# Reshaping a minibinder against a bacterial antibiotic biosynthesis monooxygenase

Our target was a bacterial antibiotic biosynthesis monooxygenase, or possibly one domain of it: MHTAFIRIKVRTDSAESVAAAMRALVAPTLAEQGCHVYSFYRDLDDPSLFLCFEQWASRADLDTHGSTAHVQAFLRAFGPVIERWESNHATTLTNEYDSCNEP

Our starting point was this 78-residue minibinder: SLKFSRALLRSMLENMRRRYRRLERRFRRARRAAGGAAEAADLERRLAEAADFIEFLERRLRGEGDDDDMERFLPHLF

A model of the two together, with the target as the first chain:
């Protein structure tokens, strides 16, 4: 399981069009190989700051996601208005109860 | 081709330089450790990949380089 937290800051005057485009990414991304979680959030204090939470079966599946037509179309449309893009990759902090699953 | 703002390119470069420094510290530590050879080899590969992207970003910010190459570095962004 490969987890990513993404922060994307855009030009304020483009925030509503970016938000709409980000919503449109969710369904096709969830249909990709290995996608378990893919969700966008809008910062409560800065409406031009967006957050993404993702979980993928593997890092390779996440890498393939970047090459998809829907991601490439998003980057072509909005790359010029993105001002910051930060990503943090993580593994889940496991709970001992989660590891006690017995059939 | 993908076009990114100069602000975004600077943000990516700053992030990758921080990552490179963290990986380099881990590499030095793994290289010194008993049993650390496999980790050190992995970190060396990751350092080389980060250095390639840093060099690309530095060239782009100087007005040099090829727009077509950004796509091969996208995994670093995600």
């Amino acid at each position: 399981m490969h987890t990513a937290f993404i922060r994307i800051k855009v030009r304020t005057d483009s925030a509503e069009s970016v938000a709409a485009a980000m919503r449109a990414l969710v369904a096709p991304t969830l249909a990709e190989q290995g996608c378990h979680v893919y969700s966008f959030y809008r910062d409560l204090d800065d409406p031009s700051l967006f957050l993404c939470f993702e979980q993928w079966a593997s890092r390779a599946d996440l890498d393939t996601h970047g090459s998809t037509a829907h991601v490439q179309a998003f980057l072509r449309a909005f790359g010029p208005v993105i001002e910051r893009w930060e990503s943090n990759h993580a593994t889940t902090l496991t709970n001992e109860y989660d590891s006690c699953n017995e059939p | 081709s993908l076009k990114f703002s100069r602000a975004l390119l600077r943000s990516m470069l700053e992030n990758m330089r921080r990552r490179y420094r963290r990986l380099e510290r881990r590499f030095r530590r793994a290289r010194r450790a008993a049993g650390g050879a496999a980790e050190a080899a992995d970190l060396e590969r990751r350092l080389a990949e980060a250095a390639d992207f840093i060099e690309f970003l530095e060239r782009r910010l100087r007005g040099e380089g090829d727009d077509d190459d950004m796509e091969r570095f996208l995994p670093h962004l995600f």

Picture the site in two parts. The target's helices supplied residues such as L62, H65, V71, Q72 and L75, while its strands supplied I6, E54 and the run from E83 to H89. Every structure and binding effect I'll describe was inferred by computation, and none was observed in an experiment.

The binder began with its N-terminal loop against target L75, R76 and G79, its first helix along the strand, and its terminal F78 among target L62, H65, G66, V71 and W85. A script chose the swaps, making each mutant from the best design so far, which I'll call the reference.

## The N-terminal loop

Against the starting design, L2→F + S5→P was predicted to make a better binder. The phenylalanine kept leucine's contacts with target L75 and R76 and also reached Q72. Proline gave up serine's hydrogen bond to the target's I82 backbone and rested on P80. Nearby, binder S11 gained a bond to the target backbone at W85, while binder N15 moved its bond from W85 to S87. A broader side chain and a stiffer loop may both have helped, but we can't divide the credit. This became the reference.

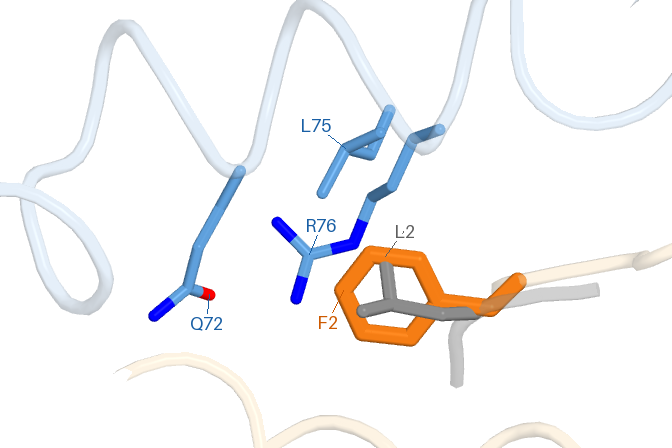
L2→F beside target Q72, L75 and R76, with the old side chain gray, the new one orange and target residues blue. The close-ups each come from a single predicted structure, whose polar contacts are dashed; some don't hold up in repeat predictions, and the text doesn't count them.

## The C-terminal end and the strand edge

For E71→L + L74→V + F78→Y, the affinity forecast was a steep decline. In the reference, binder E71 touched target Q72, L74 lay on Q72 and L75, and F78 nestled among L62, G66, V71 and W85. The mutant could not be placed reliably. Burying tyrosine's hydroxyl in that largely nonpolar pocket was one possible cost.

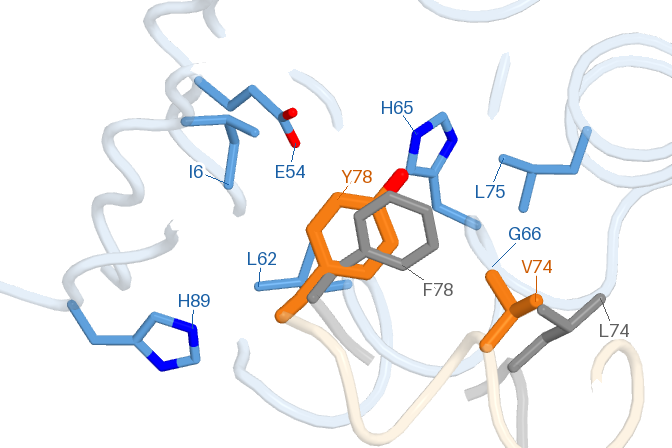
F78→Y and L74→V among target L62, H65, G66, L75 and H89.

For binding, S11→M + F78→M was predicted to be severely detrimental. No trustworthy complex emerged, so we have only the old contacts to reason from. Methionine could not reproduce serine's side-chain hydrogen bond to the target's W85 backbone, and at binder position 78 it replaced a rigid ring with a flexible chain. Either could have mattered.

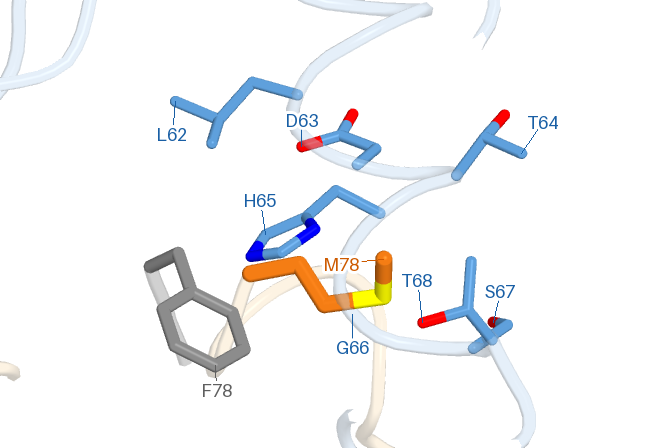
F78→M, overlaid on the earlier pose, near target L62, H65 and G66.

The K3→M + P5→S + L77→I combination sharply reduced predicted affinity and left the binding geometry uncertain. Binder K3 had only grazed target G79 and P80, whereas P5 had sat on P80 and L77 on W85. A looser loop, or isoleucine's branching close to the backbone, might have disturbed that fit.

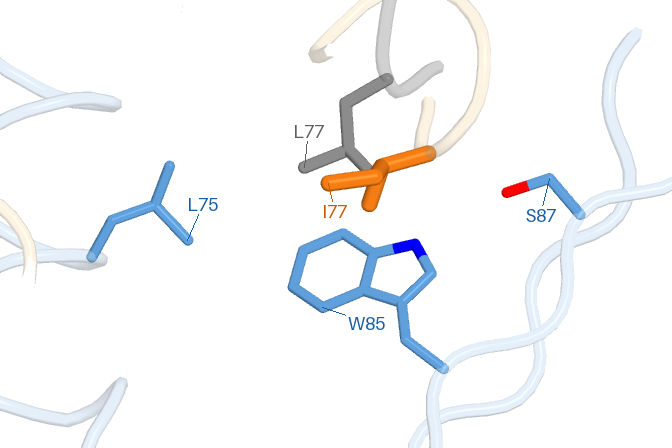
L77→I beside target L75, W85 and S87.

Swapping in R18→Y + P75→R + F78→Y was expected to give a much weaker binder, with no dependable placement. Binder R18 had just brushed target E86, and P75 had leaned on D63. Arginine near that aspartate might sound attractive, but it came with the loss of proline's constraint and another tyrosine at the pocket, so its own effect stayed hidden.

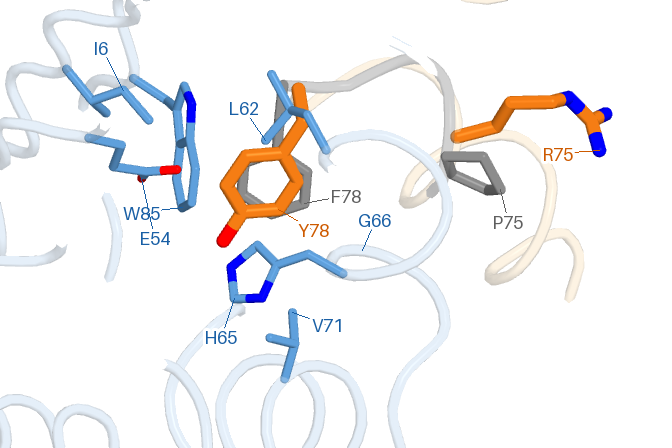
F78→Y and P75→R with target L62, H65, V71 and W85.

Against the reference, F2→R + S11→R was predicted to make a far poorer binder. The ring lying across target Q72, L75 and R76 was gone, as was the hydroxyl bonded to the W85 backbone. Long, charged side chains plausibly suited one or both places badly, though there was no reliable complex to inspect.

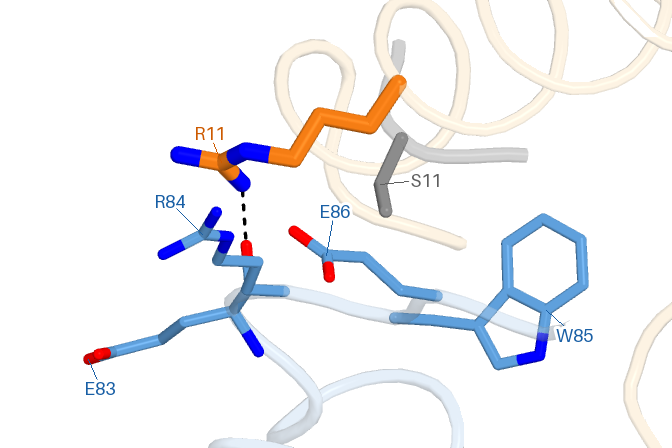
S11→R along target E83, R84, W85 and E86.

With F78→S alone, computed affinity fell far below the reference, and the binder found no convincing position. Here we can assign the effect to a single swap. Small, polar serine presumably could not fill the space between target L62, G66, V71 and W85, which suggested that this terminal side chain served as an anchor.

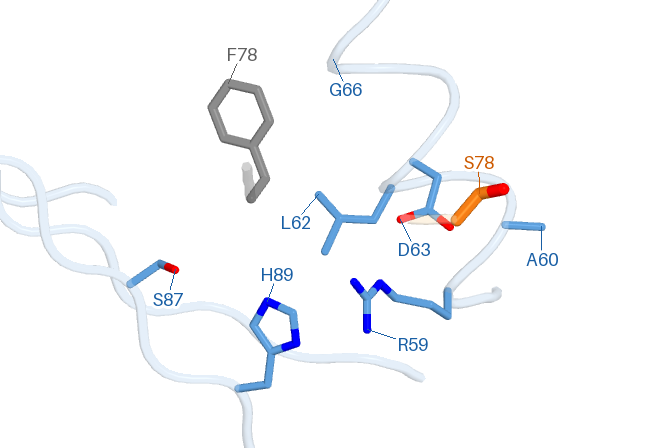
F78→S, overlaid on the earlier pose, near target L62, G66 and H89.

For modelled binding, E71→L + P75→Y + F78→W was strongly detrimental. The original residues had met target Q72, D63 and the pocket, respectively, but their replacements could not be located with confidence. Tryptophan may have been too bulky for the pocket, although its companions could share the blame.

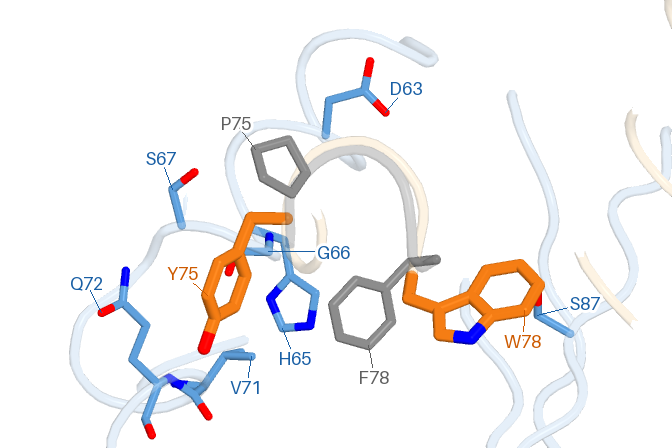
F78→W and P75→Y, overlaid on the earlier pose, near target D63, H65, G66 and V71.

The S11→M + L77→Y pair greatly reduced predicted affinity, again without a credible arrangement. Both positions had engaged target W85, serine through a hydrogen bond to its backbone and leucine through packing. Since binder F78 was untouched, that anchor alone was apparently not enough.

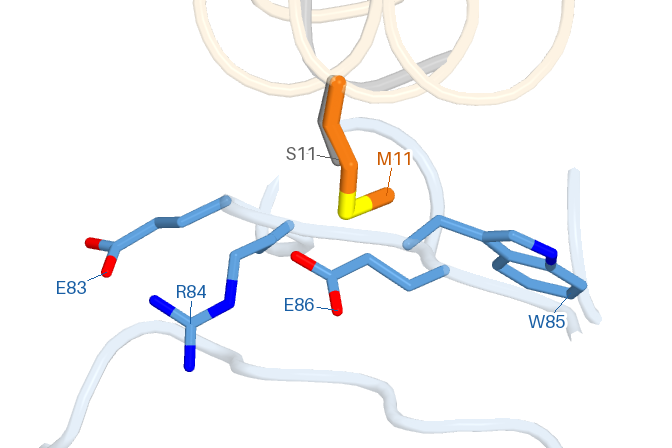
S11→M, overlaid on the earlier pose, beside target E83 through E86.

Swapping in F4→R + L74→F was predicted to weaken binding drastically, and no settled complex resulted. Binder F4 had covered target G79, where the lack of a side chain lets a ring lie close, and L74 had fitted against Q72 and L75. Charge at the first spot or bulk at the second could explain it. The reference still carried only L2→F + S5→P.

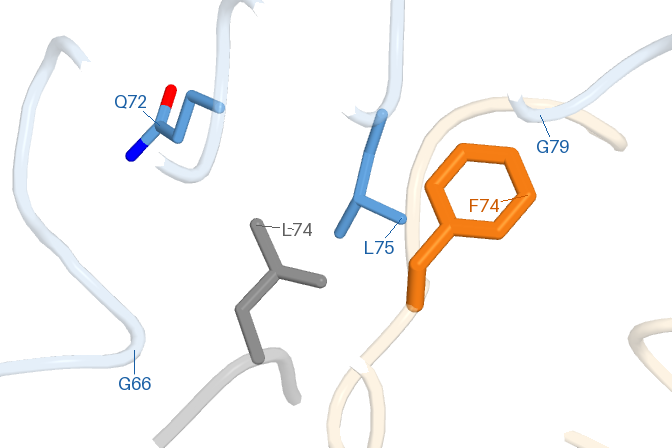
L74→F, overlaid on the earlier pose, near target G66, Q72, L75 and G79.

## The first helix and the loop before it

Against the reference, A7→S was predicted to yield a better binder. Alanine had hardly met target E83, whereas serine hydrogen-bonded to its backbone. Farther along, binder R18 gained packing and a salt bridge with target E86. A strand edge exposes backbone groups, and a small hydroxyl seemed well suited to satisfying one. This swap was carried forward into the reference.

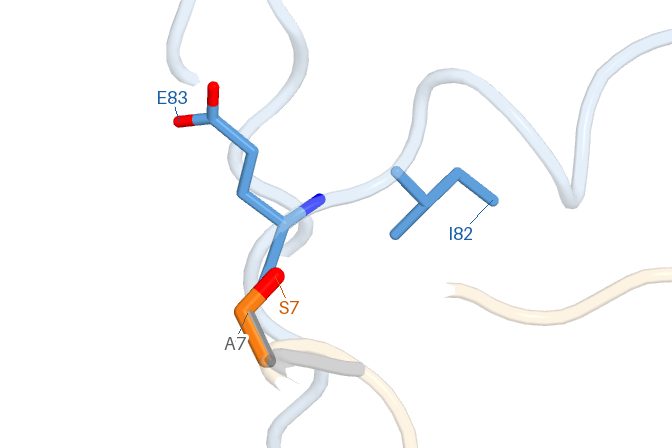
A7→S beside target I82 and E83.

For F2→L + E71→L, the affinity forecast was a decline. Leucine at binder position 2 held target R76 but lost Q72 and L75. At position 71, glutamate's packing against Q72 gave way to glancing contacts. Both swaps thinned the coverage of the same target helix, which probably accounted for the loss.

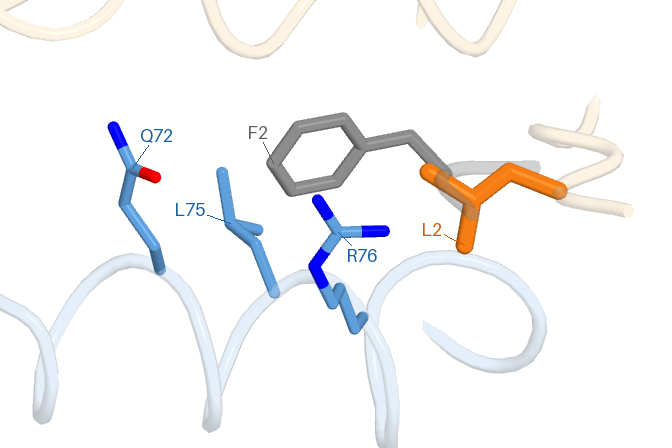
F2→L beside target Q72, L75 and R76.

For predicted binding, L8→A was roughly neutral. Alanine lost leucine's contact with target W85, but kept I82, packed against E83 and preserved the backbone-to-backbone hydrogen bond there. Meanwhile, binder M12 settled onto W85, P5 onto I82 and F4 onto L75. The neighbours seemed to compensate for the smaller side chain, and the reference stayed as it was.

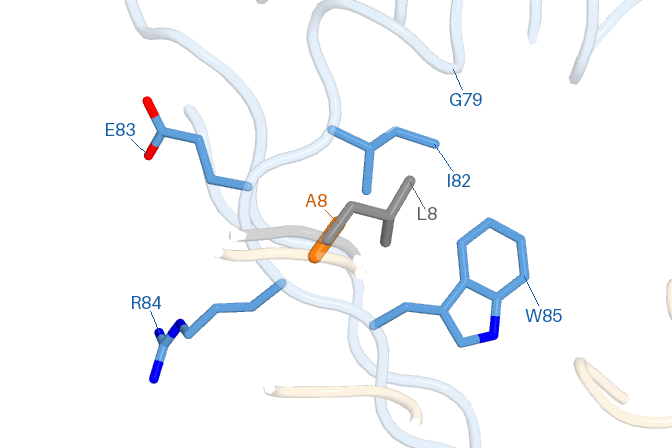
L8→A near target I82, E83 and W85.

The K3→H + L8→A pair likewise left computed affinity about level and was not kept. Histidine, like lysine, merely skimmed target G79 and P80, while the same repacking appeared around binder A8. Position 3 apparently contributed little with either side chain.

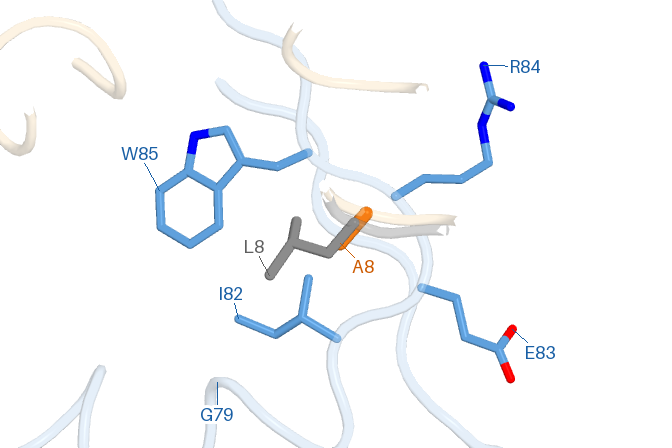
L8→A with target G79, I82, E83, R84 and W85.

## The third helix and the interface rim

Swapping in H76→F was expected to leave a weaker binder. Histidine had made no lasting target contact, and phenylalanine scarcely reached target R59. Elsewhere, binder R18 lost its salt bridge to target E86 and R19 its hydrogen bond to S87, although new bonds to the strand's backbone formed. The cost may have been indirect, since the local contacts didn't explain it.

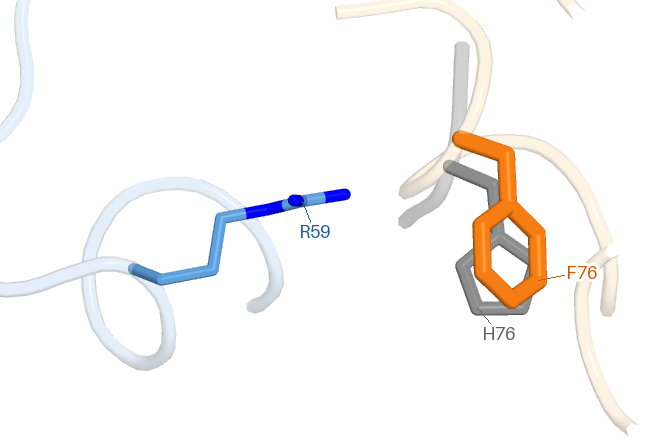
H76→F near target R59.

Against the reference, L23→D was predicted to leave binding essentially unchanged, and it was not adopted. Neither residue at this first-helix position held on to the target. Notice that binder R18 and R19 lost the same interactions as in the previous mutant, so those losses alone were a poor guide to the outcome.

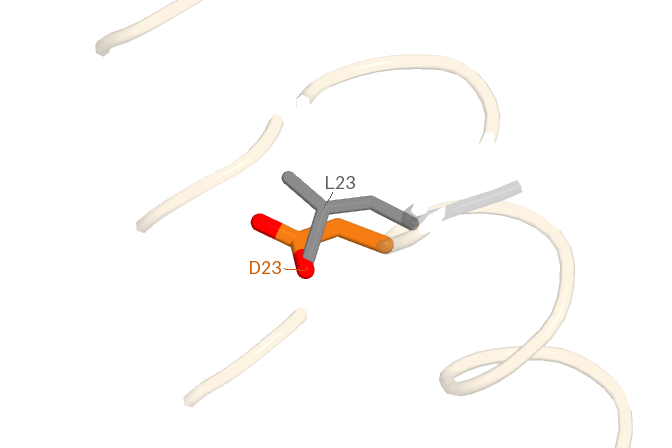
L23→D, with no target residue close enough to draw.

With L74→T, predicted affinity dropped steeply. Threonine still touched target L75, and it even made hydrogen bonds to Q72 and the G66 backbone. But leucine's packing on Q72 disappeared, along with some distant contacts. Polar groups must shed water to bond at an interface, and here the new bonds probably failed to repay the loss of leucine's shape and nonpolar surface.

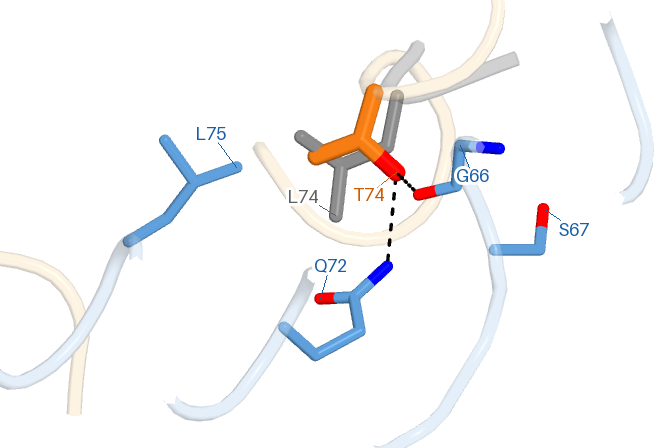
L74→T among target G66, S67, Q72 and L75.

For binding, R46→H + P75→K was computed to be detrimental. Binder R46, on the second helix, had sat near the like-charged target R59 while forming a salt bridge with D63. Histidine kept the R59 contact and eased the repulsion, but lost the bridge. Lysine, like proline, only packed against D63. The missing bridge or the lost proline rigidity could have been responsible.

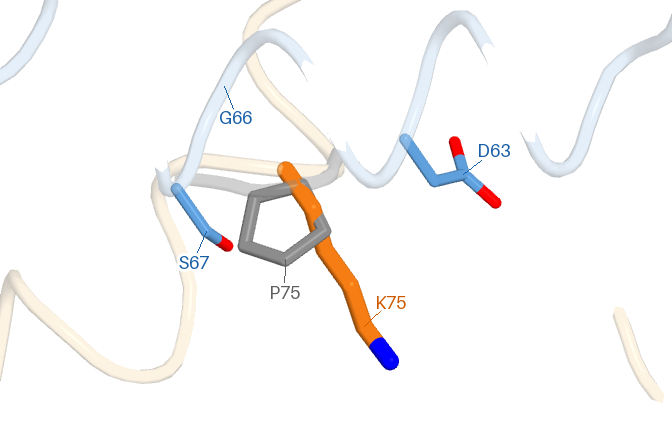
P75→K near target D63, G66 and S67.

The L8→A + H76→F + F78→L combination enhanced predicted affinity and became the reference. Binder L78 retained target V71 and W85, giving up L62 and G66 for H65. The backbone hydrogen bond to target H89 passed from binder position 78 to F76. With A8 in place, binder F4 and M12 closed onto target W85, and P5 onto I82. Remember that, alone, L8→A had been modelled as neutral and H76→F as harmful. F78→L was never isolated, so the gain could have come from leucine itself or from the swaps repacking together.

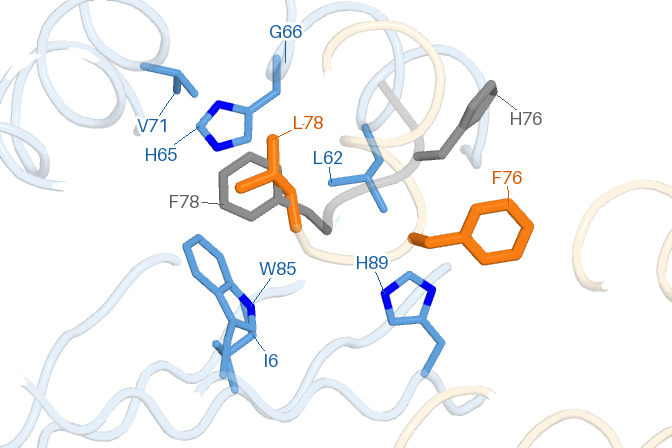
F78→L and H76→F among target L62, H65, V71, W85 and H89.

## The whole interface

That mutant was the best overall, predicted to bind far better than the start. It carried L2→F + S5→P + A7→S + L8→A + H76→F + F78→L.

Here is its sequence: SFKFPRSALRSMLENMRRRYRRLERRFRRARRAAGGAAEAADLERRLAEAADFIEFLERRLRGEGDDDDMERFLPFLL

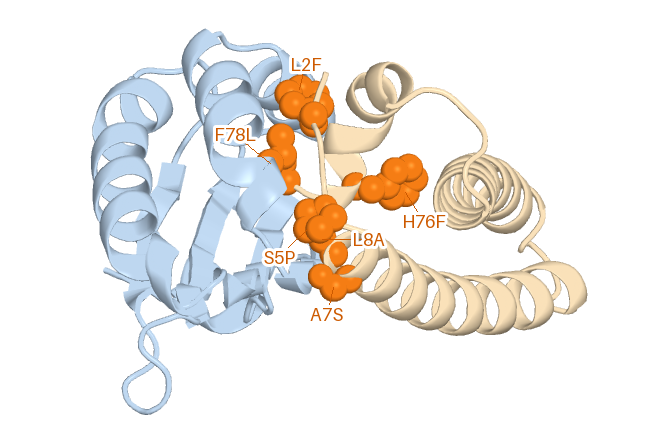
The final complex, with the target pale blue, the binder pale orange and side chains that differ from the start as orange spheres.

So what did this target want? Along its strand, the predictions favored small hydrogen-bonding side chains, with binder S7, S11 and N15 meeting the target backbone at E83, W85 and S87. Against its helices, they favored binder F2 across target Q72, L75 and R76, accompanied by F4 on G79 and P5 on P80. Binder position 8 accepted leucine or alanine, with neighbours covering target W85 when it shrank.

At the binder's other end, the predictions favored leucine at 74 on target L75, leucine at 77 on W85, and a hydrophobic anchor at 78, either phenylalanine or, alongside A8 and F76, leucine. They argued most directly against serine at 78, threonine at 74 and F76 on its own. More tentatively, because those swaps came in groups, they discouraged tyrosine, tryptophan or methionine at 78, long side chains at 11, and arginine at 2 or 4. In short, they favored small polar groups at the strand's edge and closely fitting nonpolar ones around target L75 and W85.